# Fitting a nanobody to a CoA-binding domain

How does a binder grip a surface where charged and oily groups lie side by side? On this site, helices present aromatic and aliphatic side chains next to a long, positively charged arginine, while a neighboring loop offers both charges and exposed backbone. A binder must cover the nonpolar parts without stranding polar groups that give up their water.

The target is a CoA-binding domain-containing protein from Bacteroidota: MSKKTLVLGASLKAERYSNIVIHRLRKYNVETVAIGLRPGTIDDVAIDTDLVPYEDVDTVTLYLNPQRQEPYYEYILSLNPNRVIFNPGTENPTFYKKLQNDGVEVEVACTLVMLGTKQY

The starting binder is a 124-residue nanobody: QVQLVESGGGLVQAGGSLRLSCAASERTFSILIMGWFRQAPGKEREFVAAILWYDDFTDYADSVKGRFTISRDNNKNTISLQMNSLKPEDTAVYYCAAGWGDRGIGSISDYDHWGQGTQVTVSS

The two are predicted to dock like this:
Amino acid sequence: MSKKTLVLGASLKAERYSNIVIHRLRKYNVETVAIGLRPGTIDDVAIDTDLVPYEDVDTVTLYLNPQRQEPYYEYILSLNPNRVIFNPGTENPTFYKKLQNDGVEVEVACTLVMLGTKQY
Amino acid sequence: QVQLVESGGGLVQAGGSLRLSCAASERTFSILIMGWFRQAPGKEREFVAAILWYDDFTDYADSVKGRFTISRDNNKNTISLQMNSLKPEDTAVYYCAAGWGDRGIGSISDYDHWGQGTQVTVSS
């Protein structure tokens, strides 16, 4: 089963985890799409600046603080992912409830650690 | 409570090599990244290189890319910095650092634990 992943909050800055995670997802052959504030390309992944209605997204990994997540609640739910990963600093119990009510798995974990330890 | 101890600094001629080591007193879930920073006299501390503790991902400052190599030994809780083709502008106190980092790997604020530093002097 594909773990097609949306990185929400992608950065073109190479030192940011939301950049590094895209490189690591692609190293492990995970199909990856990305949304961020600035258009560009990381590895072979283009950063979209609009709320593209991607199909078949399994996982959304968040690199946005809770306040910045609010405009995306309906968008993320509309993608019908199997799980949403809340990386350190993105924890949002209000959003957990919305996701769980919609049958979406909530994981509070570091995506980079999950990838590096083969628990993704 | 993580303690970091650097070793391997010293005086070397330009074009030479040095290998720095940094031992961490323990491995904890509070460490995702380890790396090296340096501070030359009269300058701010700057990023040199970093490695993820759970992955082979590495990153380098542009000024050292191709000359320096960071590596780790998980069995010994150590990282190393192999410094080749040294230049006088590489002269600095080199600090080992470790942390979880809020957003990344390249900022001083991403690192919670610091060593005492080891002097590297490159003579022309």
């Amino acid at each position: 089963m594909s773990k097609k992943t949306l990185v929400l909050g992608a950065s073109l800055k190479a030192e940011r985890y939301s950049n590094i995670v895209i490189h690591r997802l692609r190293k492990y052959n995970v199909e990856t799409v990305a949304i961020g504030l600035r258009p560009g390309t990381i590895d072979d992944v283009a950063i979209d600046t609009d709320l593209v209605p991607y199909e078949d997204v399994d996982t959304v990994t968040l690199y946005l603080n809770p306040q910045r997540q609010e405009p995306y609640y309906e968008y993320i739910l509309s993608l019908n992912p199997n799980r949403v990963i809340f990386n350190p600093g993105t924890e949002n119990p209000t959003f957990y409830k919305k996701l769980q009510n919609d049958g979406v798995e909530v994981e509070v974990a570091c995506t980079l650690v999950m990838l590096g330890t083969k628990q993704y | 409570q993580v303690q970091l101890v650097e070793s391997g600094g010293g005086l070397v001629q330009a074009g030479g090599s040095l290998r720095l080591s940094c031992a961490a007193s323990e491995r904890t879930f509070s460490i995702l990244i380890m790396g090296w920073f340096r501070q030359a006299p009269g300058k701010e501390r700057e990023f040199v290189a970093a490695i993820l503790w759970y992955d082979d991902f590495t990153d380098y400052a542009d000024s050292v890319k191709g000359r320096f190599t960071i590596s780790r030994d998980n069995n010994k809780n150590t990282i190393s910095l192999q410094m080749n083709s040294l230049k006088p502008e590489d002269t600095a106190v080199y600090y080992c650092a470790a942390g979880w980092g809020d957003r990344g790997i390249g900022s001083i604020s991403d690192y919670d634990h610091w060593g005492q530093g080891t002097q590297v002097t490159v003579s022309s």

Numbering is sequential along each chain, with no antibody scheme applied. All structures and effects on binding here are computed estimates, and none has been measured.

Initially, the binder's CDR1 loop rests Leu32 against target Tyr17. In CDR2, Leu52, Tyr54 and Phe57 cover the target's helices, and Asp55 pairs with target Arg24. CDR3 lies along target Glu15, Arg16 and Tyr17 and reaches Pro88. Each variant is built on the baseline, meaning the best design so far. Changes always refer to the binder.

## I33D/L52N

It seems that I33D/L52N is unfavorable to predicted binding. Binder Leu52 originally lies against target Leu112, while Ile33 only grazes target Tyr17. The variant cannot be placed reliably, so its contacts are unknown. Making both side chains polar may sacrifice nonpolar packing, either at the interface or within the nanobody.

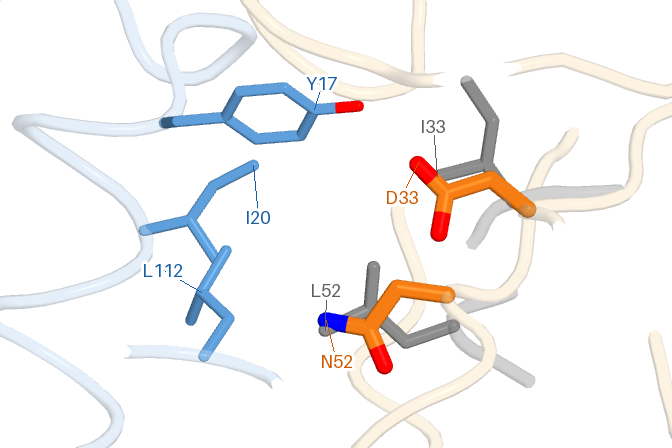
L52N/I33D laid onto the earlier pose near target Tyr17, Ile20 and Leu112, with old side chains gray, new ones orange and target residues blue. The close-ups each come from a single predicted structure, whose polar contacts are dashed; the text follows the consensus of the predictions, so the two can differ.

## I33L/D55Y/R103I

I33L/D55Y/R103I leaves the modelled hold on the target far looser. In the baseline, CDR2's Asp55 forms a salt bridge with target Arg24 and a hydrogen bond with Tyr28. CDR3's Arg103 bonds to target Tyr17 backbone to backbone, but sits near the like-charged Arg16. No dependable pose emerges. Tyrosine cannot replace the salt bridge, a plausible cost, although the other changes may contribute.

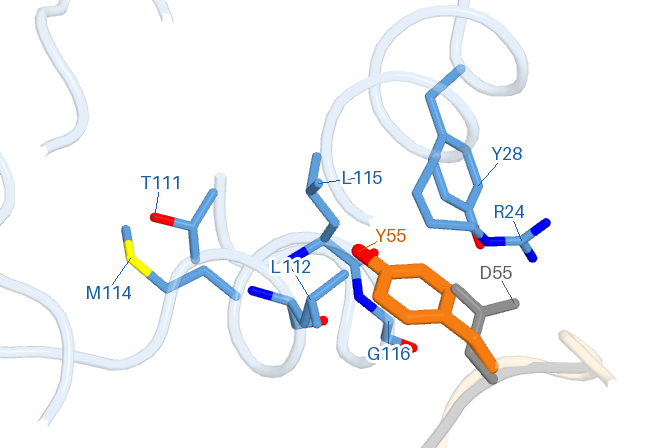
D55Y laid onto the earlier pose near target Arg24, Tyr28 and Leu112.

## I33Y/L52F/F57I/G101P

With I33Y/L52F/F57I/G101P, predicted binding suffers heavily. The binder loses the ring of Phe57, which covers target Ile20 and Arg24, and gains rings at 33 and 52. Proline also restricts CDR3 where Gly101 skims target Tyr17. The resulting placement is uncertain, but the outcome suggests that hydrophobicity is not enough without a matching shape.

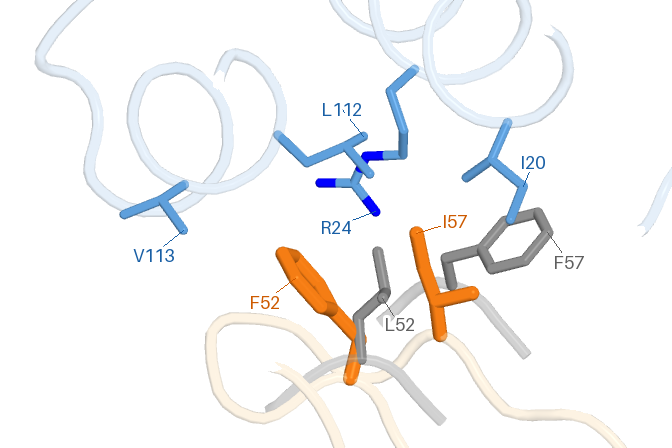
L52F/F57I with target Ile20, Arg24, Leu112 and Val113.

## I33F/L52F/D56G/I105S

The model suggests that I33F/L52F/D56G/I105S leaves affinity much lower. CDR3's Ile105 normally nestles against target Glu15, Tyr17 and Ile20, a surface that small, polar serine would cover poorly. Rings again enter at 33 and 52, and the binder loses Asp56, at the edge of target Arg24 and Lys27. With no trustworthy pose, these effects cannot be separated.

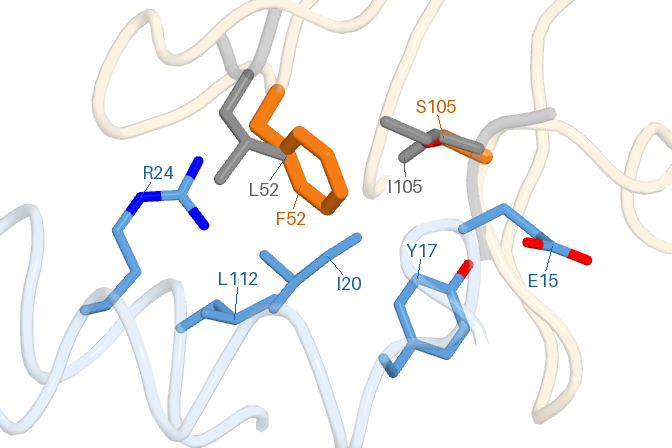
I105S/L52F with target Glu15, Tyr17, Ile20 and Leu112.

## Y54M/D55W/G101E/I105V

For Y54M/D55W/G101E/I105V, the computed result is a large loss in binding. Flexible methionine replaces the flat Tyr54 that rests on target Val113 and Thr117, and tryptophan removes the charge facing target Arg24. CDR3 gains an acid at 101 and loses a carbon at 105. The model finds no settled arrangement, so the result says little about any one change.

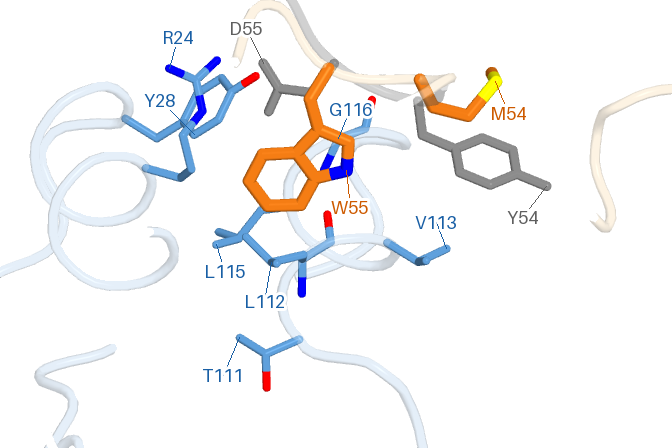
D55W/Y54M laid onto the earlier pose near target Arg24, Tyr28 and Val113.

## L32I/L52M/D55Q/I105L

Per the model, L32I/L52M/D55Q/I105L probably lowers affinity sharply. The changes at 32, 52 and 105 keep nonpolar character but reshape side chains that meet target Tyr17, Leu112 and Ile20. Glutamine at 55 can hydrogen-bond but offers target Arg24 no opposite charge. Even these mild substitutions together leave the binding geometry unresolved.

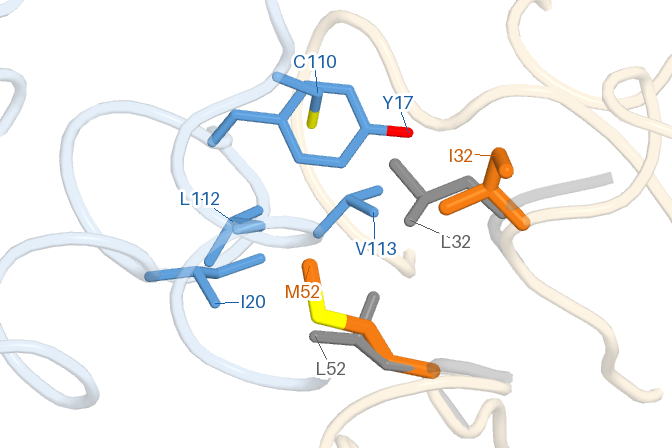
L32I/L52M laid onto the earlier pose near target Tyr17, Cys110 and Leu112.

## R103Y/G104Y

R103Y/G104Y appears strongly unfavorable to modelled binding. Both binder positions originally hydrogen-bond to target Tyr17 through their backbone. Tyrosine at 103 removes the like charge near target Arg16, yet no convincing complex forms. Adjacent rings, one replacing a glycine, may be too bulky for this closely fitted stretch of CDR3.

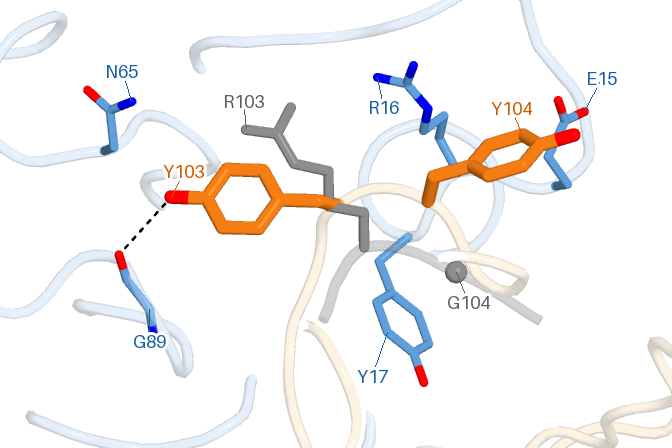
R103Y/G104Y with target Glu15, Arg16 and Tyr17.

## F29L/D102G/G106R

F29L/D102G/G106R leaves the predicted grip far tighter. Where binder Gly106 only brushes target Glu15, Arg106 lies against it. The charges are complementary, though the modelled contact is packing and no salt bridge is seen. Gly102 keeps a slight touch on target Tyr17 and gives up the one on Pro88, possibly letting CDR3 settle differently. Position 29 in CDR1 has no persistent target contact with either residue.

The gain belongs to the set, and all three changes enter the baseline.

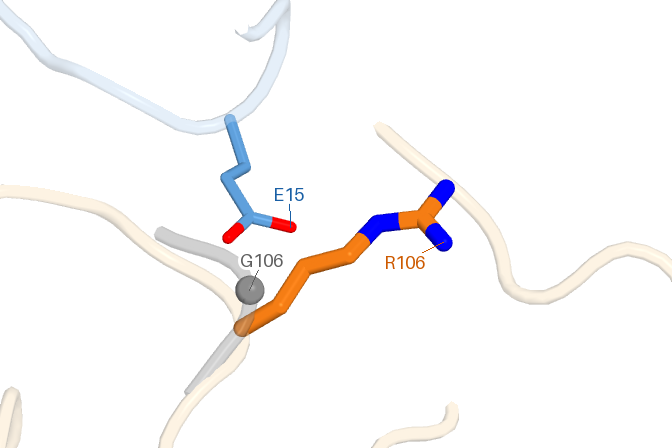
G106R with target Glu15.

## D56P/G104S

With D56P/G104S, computed binding suffers greatly. In the new baseline, binder Asp56 forms a salt bridge with target Arg24, and Gly104 lightly meets target Glu15, Arg16 and Tyr17. Proline removes that charge and constrains CDR2, which could explain why the variant has no clear placement. Serine's share cannot be read from this pair.

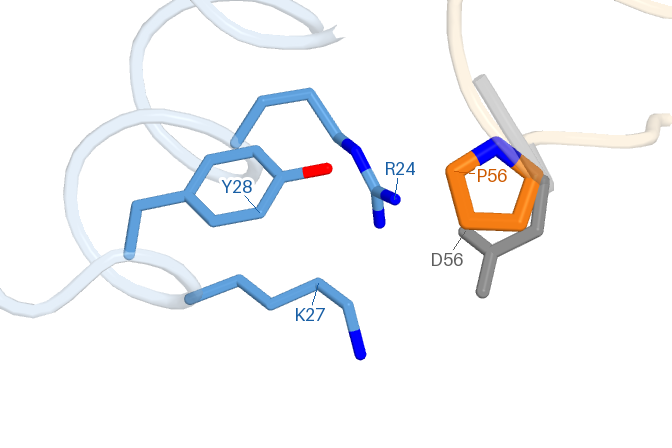
D56P laid onto the earlier pose near target Arg24, Lys27 and Tyr28.

## W100K/G104S

The model suggests that W100K/G104S leaves affinity far below the baseline's, with the nanobody in a different pose. Binder Trp100 had rested against target Pro88, whereas Lys100 only skims Thr117 and Gln119. Ser104 ends up at the fringe of target Val113, away from the Glu15 loop. Losing the broad indole may remove an anchor that this particular CDR3 needs.

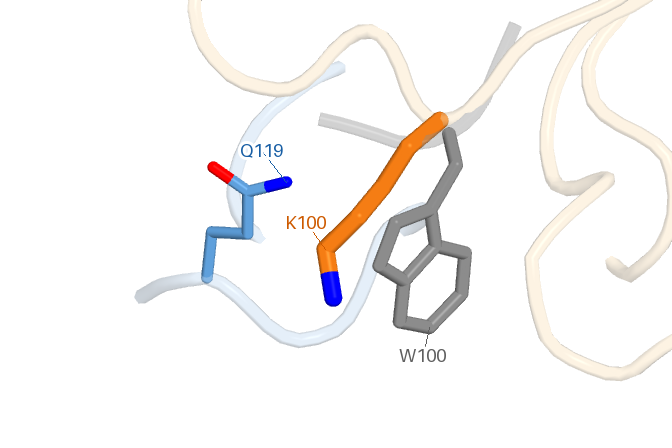
W100K near target Gln119, with the old binder laid onto the new pose.

## Y54W/D55N/G101S/G104P

For Y54W/D55N/G101S/G104P, the prediction is a steep loss in binding. Asparagine is about the size of Asp55 but lacks the charge that pairs with target Arg24. Tryptophan enlarges the ring over target Val113 and Thr117, and CDR3 gives up two flexible glycines. Any of these might underlie the failure to find a credible pose.

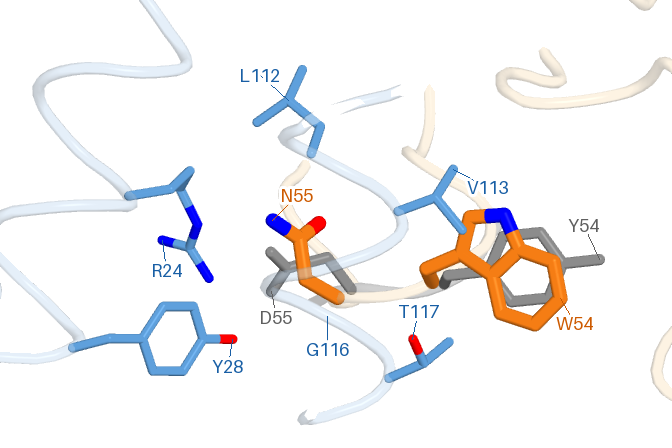
Y54W/D55N laid onto the earlier pose near target Arg24, Tyr28, Val113 and Thr117.

## L32A/W100K/R103D/G104S

Per the model, L32A/W100K/R103D/G104S probably boosts affinity. Binder Asp103 turns a like-charge encounter with target Arg16 into a salt bridge while keeping the backbone bond to Tyr17. Lys100 rests against target Pro88, as tryptophan did, and Ser104 remains a light contact. Ala32 gives up leucine's packing against target Tyr17 and Cys110, only grazing Cys110 and Val113. Elsewhere, binder Asp55 fits more closely against target Arg24.

W100K/G104S alone fared badly on this same baseline, so adding L32A/R103D makes the difference. Charge reversal is the likelier explanation, though it is not isolated. All four changes carry forward.

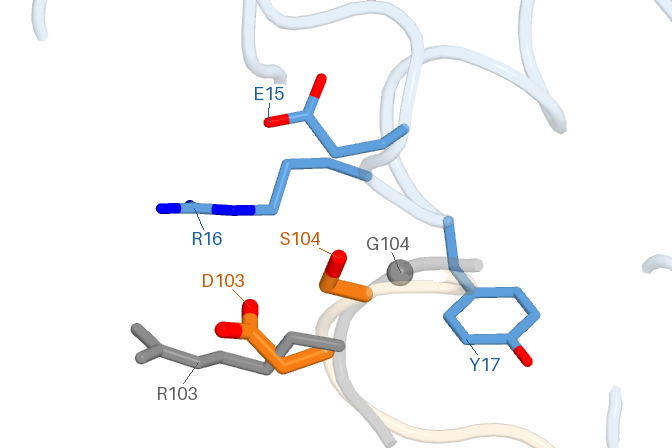
R103D/G104S with target Glu15, Arg16 and Tyr17.

## I33V/D103F

I33V/D103F seems highly unfavorable to predicted binding. Valine trims a binder residue that hardly reaches target Tyr17, whereas phenylalanine removes the salt bridge to target Arg16. The variant cannot be positioned with confidence. The lost charge pair is the more obvious suspect, although every variant altering Ile33 has also fared poorly.

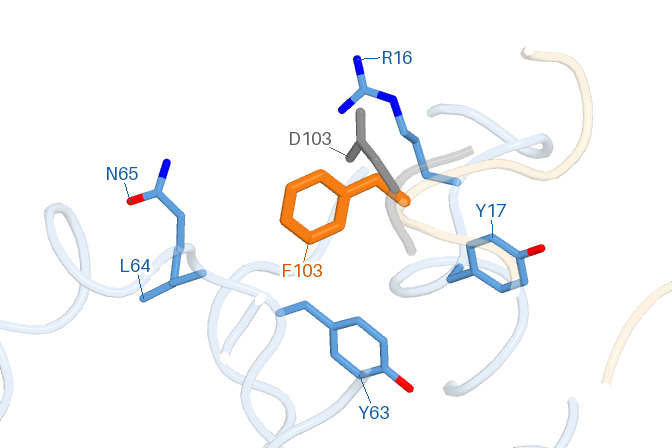
D103F laid onto the earlier pose near target Arg16, Tyr17 and Tyr63.

## D56E/D103N/S104Y

D56E/D103N/S104Y leaves the computed hold much looser, and the pose shifts. Binder Asn103 leaves target Arg16 and Tyr17 for Ala109 and a backbone bond with Cys110. Tyr104 lies against target Pro88, Val108, Ala109 and Cys110. Glu56 only grazes target Arg24, where Asp56 had salt bridges to Arg24 and Lys27. The new packing apparently does not repay the lost charge pairs.

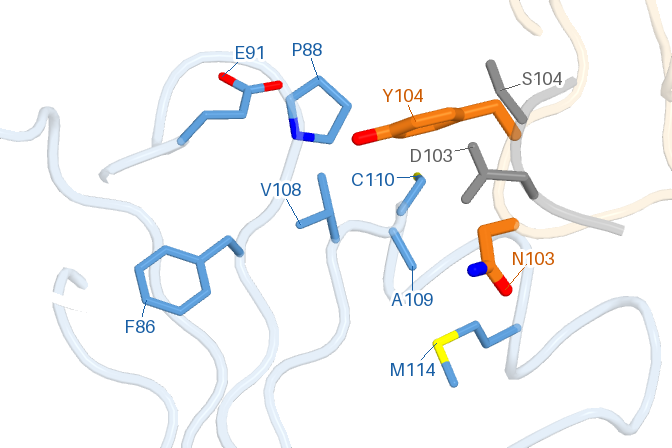
S104Y/D103N near target Pro88, Val108, Ala109 and Cys110, with the old binder laid onto the new pose.

## I105V/S107D

With I105V/S107D, predicted binding improves. Binder Val105 keeps the backbone bond to target Glu15 and the packing against Glu15 and Tyr17, but no longer covers Ile20. Its neighbor Ser104 gains a hydrogen bond to the Glu15 backbone, so the smaller side chain may let CDR3 seat better. Position 107 makes no lasting target contact before or after.

Meanwhile, binder Leu52 loses its packing with target Leu112, and Phe57 with Arg24, so contacts only partly explain the gain. Both changes join the baseline, including the I105V that earlier belonged to a losing set.

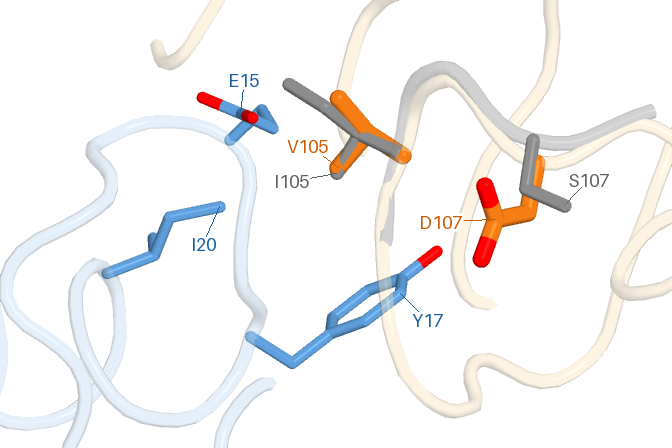
I105V/S107D with target Glu15, Tyr17 and Ile20.

## I31R/D56Y/V105Y

The model suggests that I31R/D56Y/V105Y leaves affinity far lower. Binder Ile31 and Asp56 are by now only marginal contacts, with target Val113 and Arg24 respectively. Val105 sits snugly against target Glu15 and Tyr17, where tyrosine might crowd the backbone bond. No reliable structure is available to confirm this.

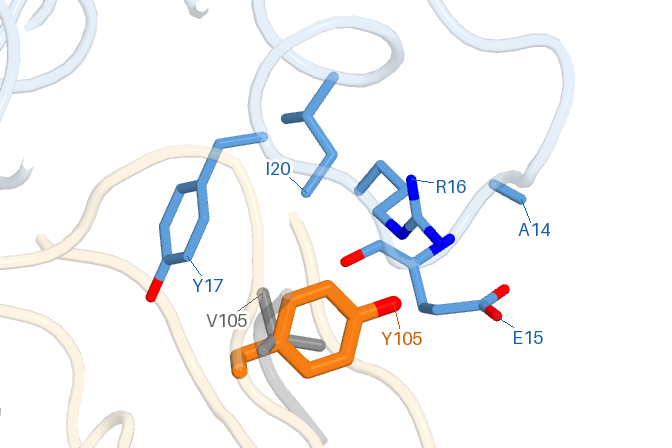
V105Y laid onto the earlier pose near target Glu15, Arg16, Tyr17 and Ile20.

## A32F/Y54Q/F57I/D110F

For A32F/Y54Q/F57I/D110F, modelled binding falls well short of the baseline. CDR2 loses the rings of Tyr54, over target Val113, Gly116 and Thr117, and Phe57, over Ile20. New rings at binder positions 32 and 110 replace residues that scarcely reach the target. The pose is indeterminate, suggesting that aromatic surface at the margins cannot stand in for established packing.

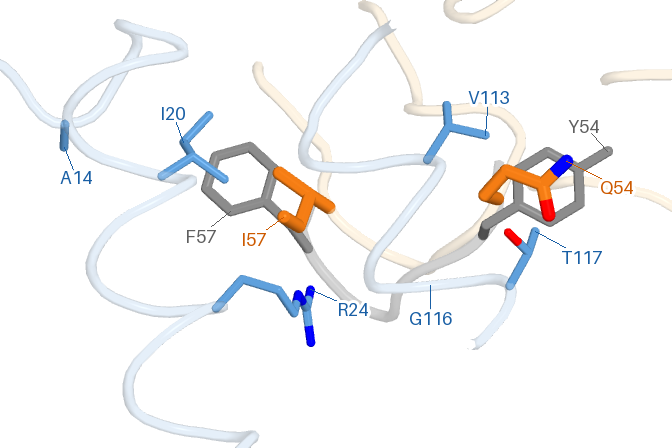
Y54Q/F57I with target Ile20, Val113, Gly116 and Thr117.

## D56W/V105Y

Per the model, D56W/V105Y probably lowers affinity substantially. Tryptophan replaces the binder's acid near target Arg24, and tyrosine again replaces the compact valine against target Glu15 and Tyr17. No well-defined complex results. Both V105Y variants also put a ring at 56, so crowding at 105 cannot be distinguished from trouble in CDR2.

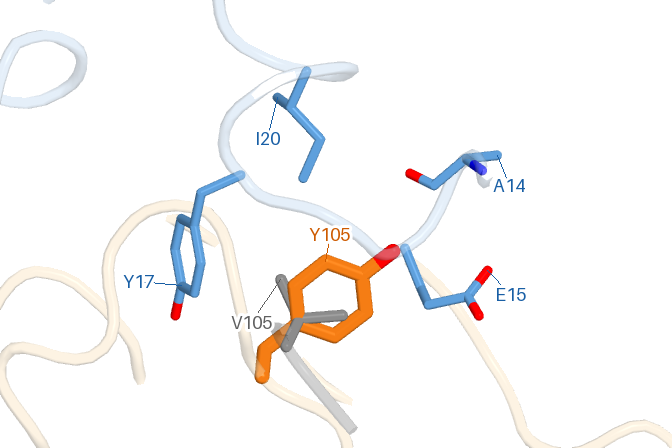
V105Y laid onto the earlier pose near target Ala14, Glu15, Tyr17 and Ile20.

## The resulting design

The best design carries F29L/L32A/W100K/D102G/R103D/G104S/I105V/G106R/S107D. It is predicted to bind far better than the start, with a confidently modelled interface.

Its sequence is: QVQLVESGGGLVQAGGSLRLSCAASERTLSIAIMGWFRQAPGKEREFVAAILWYDDFTDYADSVKGRFTISRDNNKNTISLQMNSLKPEDTAVYYCAAGKGGDSVRDISDYDHWGQGTQVTVSS

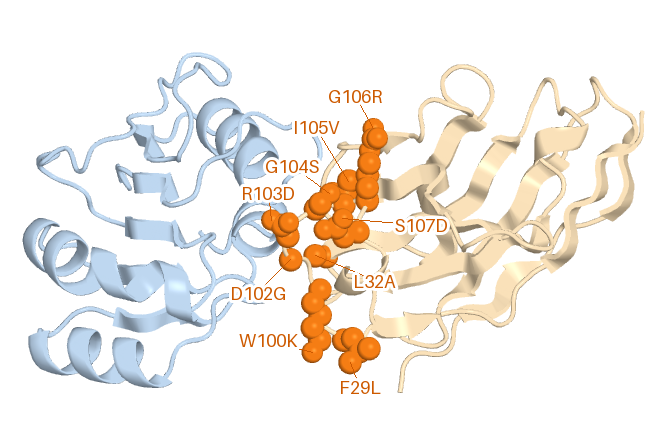
The whole final complex, with the target pale blue, the binder pale orange and side chains that differ from the start as orange spheres.

## What this target wants from a binder

The predictions favor acids facing the target's arginines: binder Asp55 for Arg24 and Asp103 for Arg16. They also favor keeping the CDR2 rings, with Tyr54 over target Val113, Gly116 and Thr117, and Phe57 over Ile20.

Along the target's Glu15 to Tyr17 stretch, the favored CDR3 makes backbone hydrogen bonds from positions 103 and 105. It has a small hydrogen-bonding serine at 104, a compact branched valine at 105, and arginine at 106 against Glu15. Lys100 can cover target Pro88, but is favored only in the company of Ala32 and Asp103.

The predictions argue against neutral replacements for Asp55 or Asp103, bulky rings at 103 to 105, and proline in the contacting loops. Variants altering Ile33, Leu52 or Asp56 also lose consistently, even though those residues end up making little direct contact. Because every variant combines changes, these preferences are best treated as inferences about residues working together.